User: A lone arginine stands among the leucines and methionines of a helical site on Protein GrpE, from unclassified Elusimicrobiota.

The target sequence is: MSKAKNGPANGAVKPAETLAEGGAEAAQTGQEPAPDYLDQLLRLKAEFENFRKRVDREKPEFFKLGKVEVLAKLLPLYDLMQRAHHEVQSAHNDTPLAKGMEGIFKEFEKLFKEEGVVVMEPAGKPFDALRHEVFGTVDRDDCEEGCVVDVLQNGFLLQDRVLRTAKVRIARKPKKEDGPGVAGPEVKI

The starting minibinder is: STTKVTLIATIIVVIIIKITIKVVSKIVEKTKSKKTKKKLEEILKEAYQLLRKNEKEVRELKKQL

Predicted complex (target, then binder):
């Protein structure tokens, strides 16, 4: 006869959950003037996480759409952060603030990799209308016409989904200028 | 519900852009190189344009809800 209801796991439930509940109740007083920016950020993060958990539980497809949408909206900021990071590194700026920005960028980059975001590498490959967008041509006679020559803006994939097309220039064979043509000599008749 | 997800995502992006602008602005103030400062200021200008675009989208999405 086992009295091994050592389920003091319930008794060992540190009533931290109880304290968390009290914290949520205190947040409803509304008597404090709201600190503007930081408090709003914390509240928005909590609301987003709760909403995402509900969507994940009931509608997993909506969670996937939300993740894709957030990642796609972050790409222009990622471009700007990458450029700023490059300029700071090129200037050898080693201030604590510059190192903090580098750390934030590296965490952003890590997040993208963990979510499966892959940068396209289209240079030297044939143009792909599903993944690339033509922004110009380059006259070249040392490669196949229609191949991607260079990348003006990076494109990104999430698994097989295109988050953003790559903006590229493609090769075009230079036109050989025919002379003024053979203005046919008048017929000798 | 798709609109609500988009609204929340866009608000988060706005906040991240604002933080990025603050950090880059402080780096610009402390940057001595004129060339680097000019390039960072150009990036900062583009970041403000991105901020305004996303703030406009937030307002439009709120009207749909």
């Amino acid at each position: 006869m086992s009295k091994a209801k050592n389920g003091p796991a319930n008794g060992a439930v540190k009533p931290a959950e109880t304290l968390a509940e009290g914290g949520a109740e205190a947040a409803q007083t509304g008597q404090e003037p709201a600190p503007d920016y930081l408090d709003q950020l914390l509240r928005l993060k909590a609301e987003f996480e709760n909403f995402r958990k509900r969507v994940d539980r009931e509608k997993p497809e909506f969670f996937k759409l939300g993740k894709v949408e957030v990642l796609a909206k972050l790409l222009p900021l990622y471009d700007l952060m990458q450029r700023a990071h490059h300029e700071v590194q090129s200037a050898h700026n080693d201030t604590p603030l510059a190192k903090g920005m580098e750390g934030i960028f590296k965490e952003f980059e890590k997040l993208f990799k963990e979510e499966g975001v892959v940068v396209m590498e289209p240079a030297g490959k044939p143009f792909d209308a599903l993944r690339h967008e033509v922004f110009g041509t380059v006259d070249r006679d040392d490669c196949e016409e229609g191949c991607v020559v260079d990348v003006l803006q990076n494109g990104f994939l999430l698994q097989d989904r295109v988050l953003r097309t790559a903006k590229v220039r493609i090769a075009r064979k230079p036109k050989k200028e025919d002379g003024p043509g053979v203005a046919g000599p008048e017929v000798k008749i | 519900s798709t609109t609500k997800v988009t609204l929340i995502a866009t608000i988060i992006v706005v906040i991240i852009i604002k933080i990025t602008i603050k950090v880059v602005s402080k780096i610009v103030e402390k940057t001595k190189s004129k060339k680097t400062k000019k390039k960072l200021e150009e990036i900062l200008k583009e970041a403000y344009q991105l901020l305004r675009k996303n703030e406009k989208e937030v307002r439009e999405l709120k009207k749909q809800l």

How do they meet?

Reply: The 65-residue binder lays two helices along a hydrophobic strip edged with charged residues. Every structure and binding outcome here is a computer prediction, not a measurement.

User: One candidate combines T2I and V24F in helix 1. T2 has no steady target contact, and V24 grazes target A84 and M101. Could the pair weaken binding?

Reply: Unlikely; it is predicted to strengthen it greatly and becomes the current lead. F24 rests against target A84 and M101, while I2 stays unengaged. The pose shifts, adding contacts with target V70 and V88 and losing some with L77. The ring probably fills space that valine leaves empty, though neither mutation is tested alone.

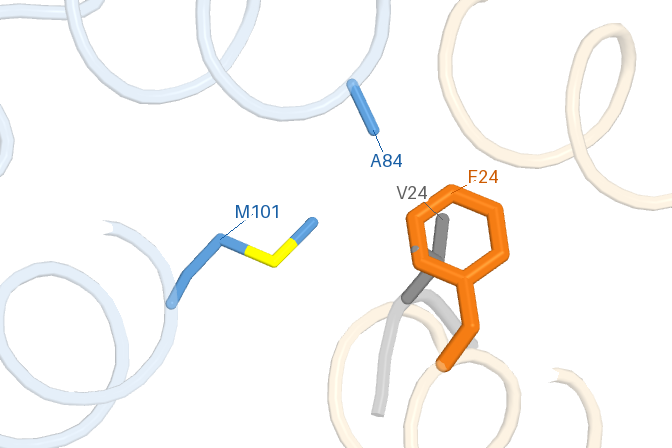
V24F beside target A84 and M101, with the old side chain gray, the new one orange and target residues blue. The close-ups each come from a single predicted structure, whose polar contacts are dashed; the text goes by what most predictions agree on, which may be fewer bonds.

User: In helix 2, E46 touches target L80 and forms a salt bridge with R83. Does E46D bind more tightly or more loosely than the current lead?

Reply: Neither; predicted binding is similar, so E46 stays. The shorter aspartate loses target L80 but keeps the bridge, which may be enough.

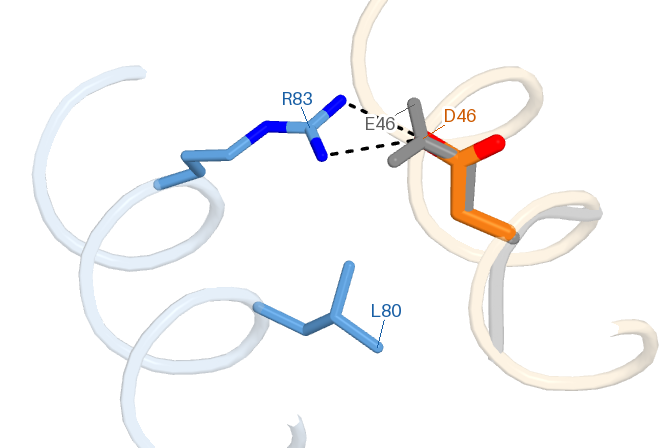
E46D with target L80 and R83.

User: I17 in helix 1 only brushes target L77. If I17M were built, would it beat the current lead?

Reply: Probably not; they are modelled as about even. Flexible methionine settles against target L77, but the fuller contact brings no evident benefit.

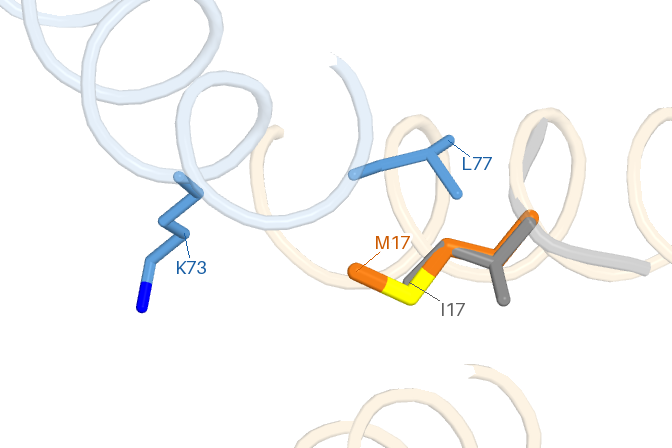
I17M with target K73 and L77, the old binder overlaid on the new pose.

User: A9 in helix 1 touches target E69, and E57 in helix 2 pairs with target K73. State whether A9L with E57D is favourable.

Reply: Strongly unfavourable, by prediction. D57 keeps the salt bridge, and L9 reaches target F51, G66 and V70, but binder I12 and V13 lose V70. Leucine may wedge its neighbours away, although the two mutations cannot be separated.

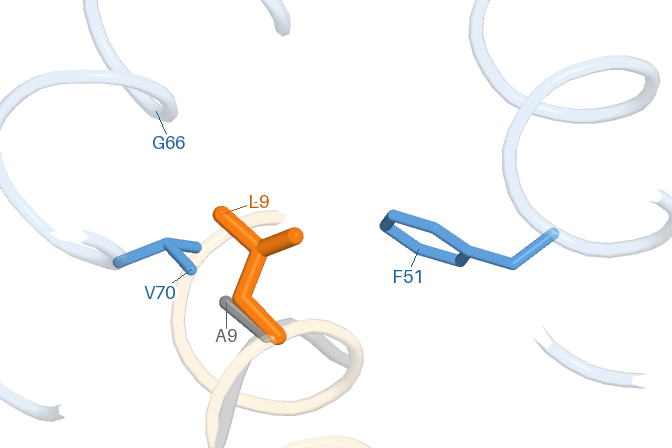
A9L with target F51, G66 and V70, the old binder overlaid on the new pose.

User: L40 in helix 2 sits against target A84 and V88. Could L40N weaken the interaction?

Reply: Yes, a large loss is predicted. Asparagine leaves both for target E87, which loses its salt bridge with binder K39. A polar amide probably suits this hydrophobic patch poorly.

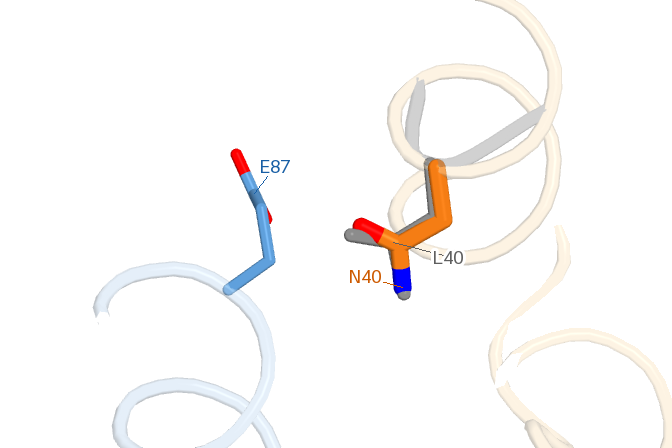
L40N with target E87, the old binder overlaid on the new pose.

User: I27 in helix 1 contacts target L97 and M101, while I43 in helix 2 contacts target L80, R83 and A84. Is binding tighter or looser with I27N and I43D?

Reply: Far looser, the prediction says. No reliable pose emerges, so the new contacts are unknown. Burying polar groups in place of isoleucines is probably costly, but either mutation or both could be responsible.

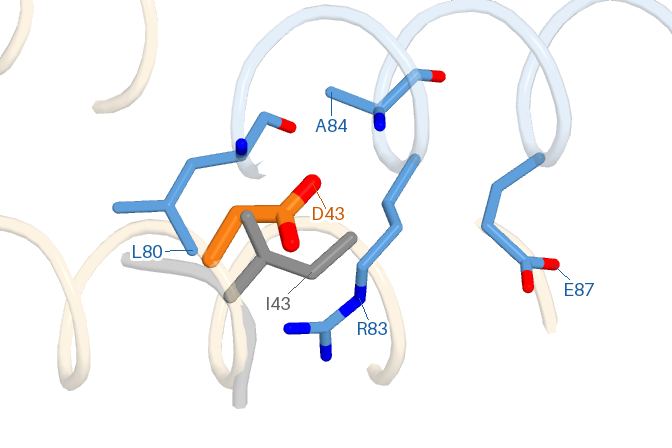
I43D with target L80, R83, A84 and E87, the variant overlaid on the earlier design's pose.

User: Would I43M, replacing that same isoleucine against target L80, R83 and A84, beat the current lead?

Reply: Probably not; it is expected to fall short. Methionine touches the same three residues, so these contacts do not explain the loss. Isoleucine's compact, branched shape may fit better.

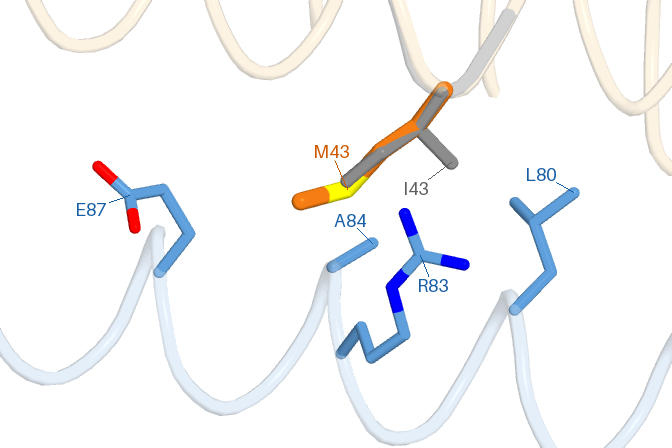
I43M with target L80, R83, A84 and E87, the old binder overlaid on the new pose.

User: Back at binder I17, with its faint touch on target L77, is I17L favourable or unfavourable?

Reply: It is computed to be highly unfavourable. Leucine engages target L77, but binder A9 loses target E69, and binder I12 and V13 lose target V70. Since methionine is tolerated here, leucine's particular branching may disturb how helix 1 sits.

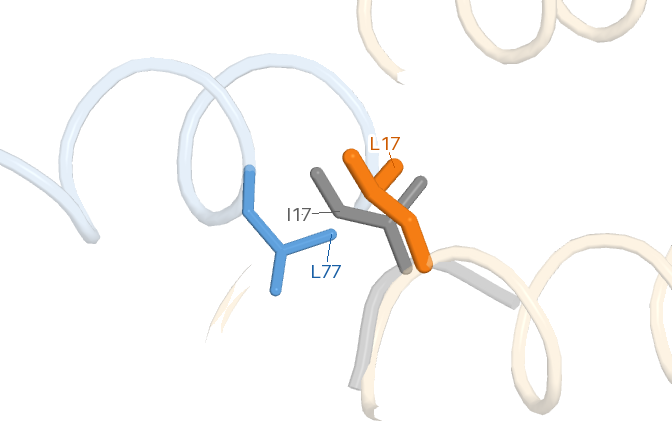
I17L with target L77, the old binder overlaid on the new pose.

User: A47 in helix 2 just reaches target L80. Could A47I weaken binding?

Reply: Unlikely; predicted binding stays similar. Isoleucine meets target L77 and L80, suggesting there is room for bulk but little reward for it.

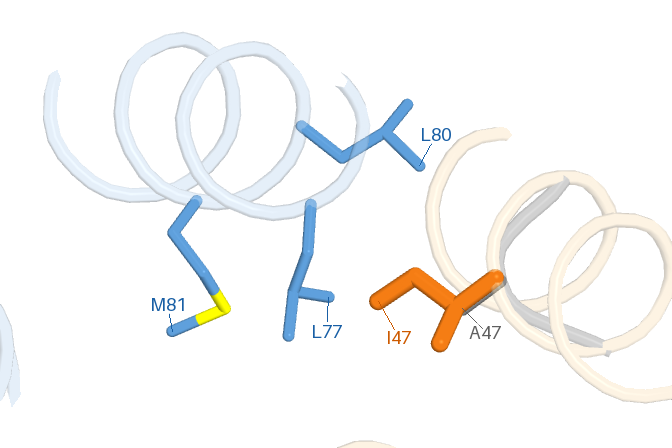
A47I with target L77, L80 and M81, the old binder overlaid on the new pose.

User: Binder I27 lies against target L97 and M101. Tell me whether I27V tightens or loosens binding.

Reply: Neither; it is expected to bind about as well. Valine keeps both contacts, so a smaller branched hydrophobic residue seems sufficient.

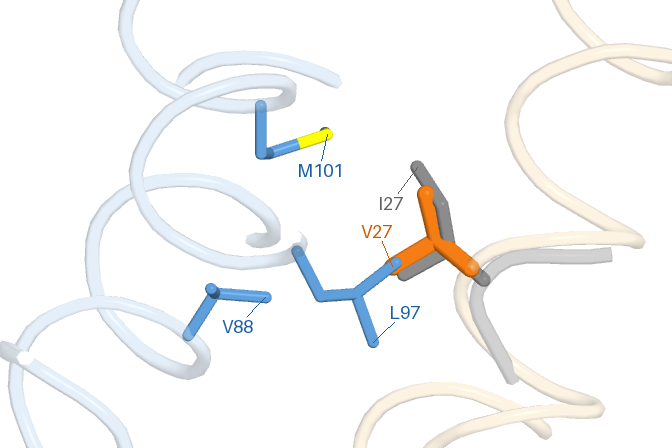
I27V with target V88, L97 and M101.

User: T10 in helix 1 leans on target K73. Assuming T10A were built, would it beat the current lead?

Reply: Probably not; the predictions are about level. Alanine makes no lasting target contact, which suggests threonine contributes little here.

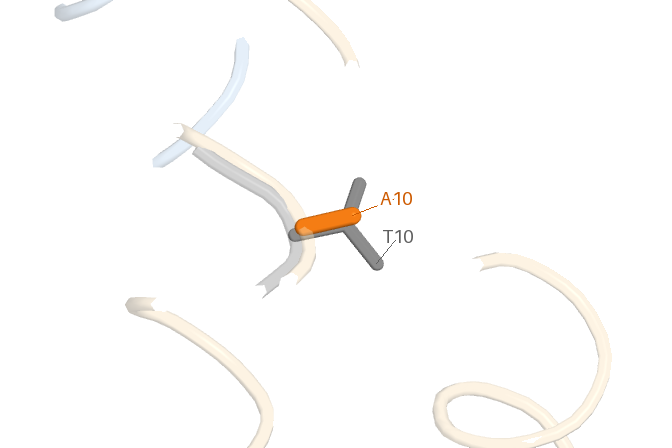
T10A, the old binder overlaid on the new pose, with no target residue near enough to draw.

User: Neither T3 in helix 1 nor E41 in helix 2 steadily touches the target. State whether T3I with E41K is favourable.

Reply: It looks neutral in the prediction. Both new side chains also stay off the interface, which probably explains why. The current lead still carries only T2I and V24F.

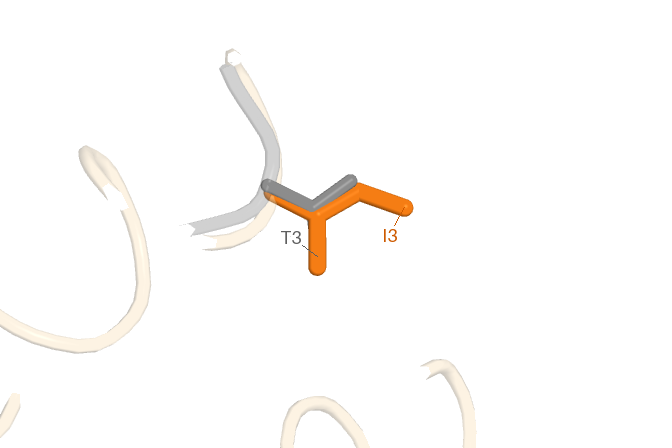
T3I, the old binder overlaid on the new pose, with no target residue near enough to draw.

User: V23 in helix 1 skims target I104. Could V23R weaken the interaction?

Reply: Unlikely; stronger binding is predicted, and this candidate becomes the current lead. Arginine lies along target I104 and forms a salt bridge with E107. Binder I16 and T20 also gain target F108, and binder I27 gains target G100. Arginine probably suits this border because its long stem covers hydrophobic surface while its positive tip reaches the acid.

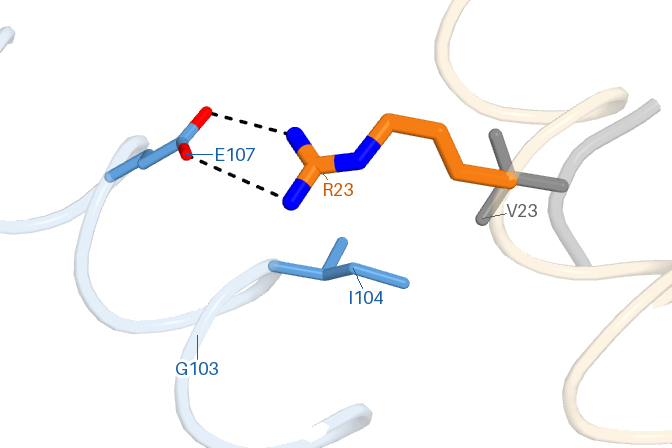
V23R with target G103, I104 and E107.

User: I16 in helix 1 now touches target L74 and F108, and binder E57 still pairs with target K73. Does I16M with E57R bind more tightly or more loosely?

Reply: Neither; modelled binding is similar, so the current lead stands. M16 keeps only target L74, R57 has no steady partner, and binder T36 moves from target A91 to H92. The lost salt bridge may be dispensable, unless the mutations offset each other.

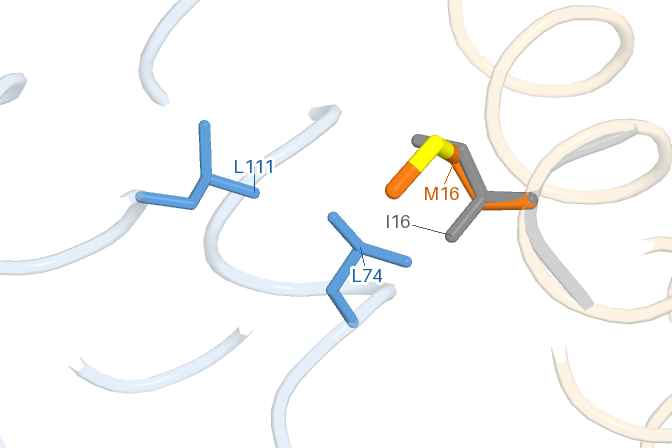
I16M with target L74 and L111, the old binder overlaid on the new pose.

User: In helix 1, T10 now grazes target K73, while T20 nestles among target L77, M81 and F108. Would T10E with T20F beat the current lead?

Reply: Probably not; weaker binding is predicted. E10 gains a salt bridge with target K73, and F20 keeps target L77 and M81. However, binder positions 16 and 20 lose target F108, and binder T6 loses its hydrogen bond to target E69. The ring may be too bulky, though neither mutation is isolated.

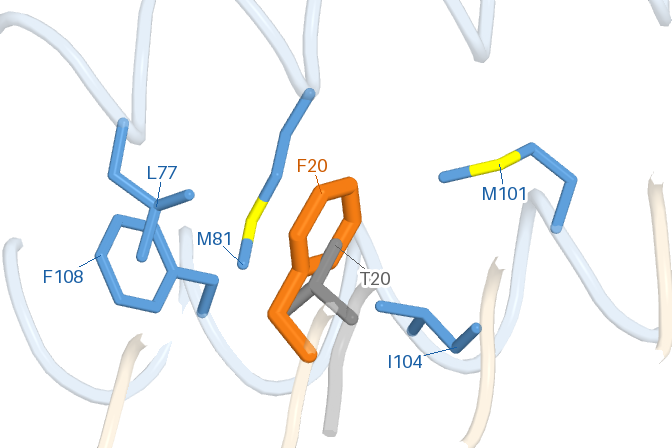
T20F with target L77, M81, M101, I104 and F108.

User: Which candidate is best overall?

Reply: The one carrying T2I, V23R and V24F. It is predicted to bind far better than the start, with a confidently modelled interface.

Its sequence is: SITKVTLIATIIVVIIIKITIKRFSKIVEKTKSKKTKKKLEEILKEAYQLLRKNEKEVRELKKQL

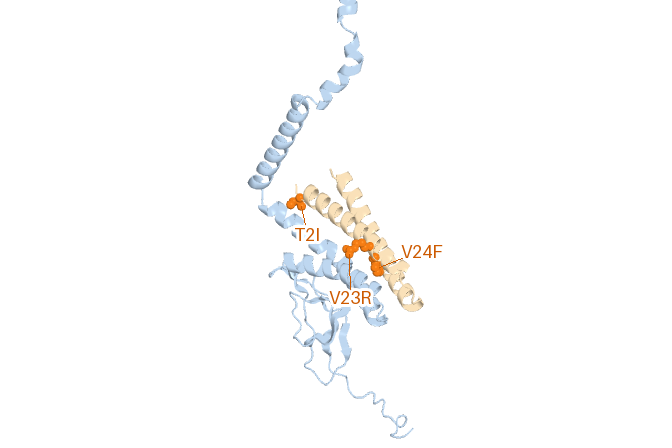
The final complex, with the target pale blue, the binder pale orange and side chains that differ from the start as orange spheres.

User: What does this target want from a binder?

Reply: The predictions favour a closely fitted hydrophobic core. That means binder F24 against target M81, A84 and M101, binder L40 against target A84 and V88, and binder I43 against target L80, R83 and A84. Either isoleucine or valine at binder position 27 covers target L97 and M101.

At the edges, they favour binder R23 reaching target E107, and accept either acid at binder position 46 opposite target R83. Small residues at binder positions 9 and 20 look safer, though that evidence, like the case for F24, comes from paired mutations.

They argue against asparagine or aspartate in the core, methionine at binder position 43 and leucine at 17. An added contact appears worth little if it unseats its neighbours.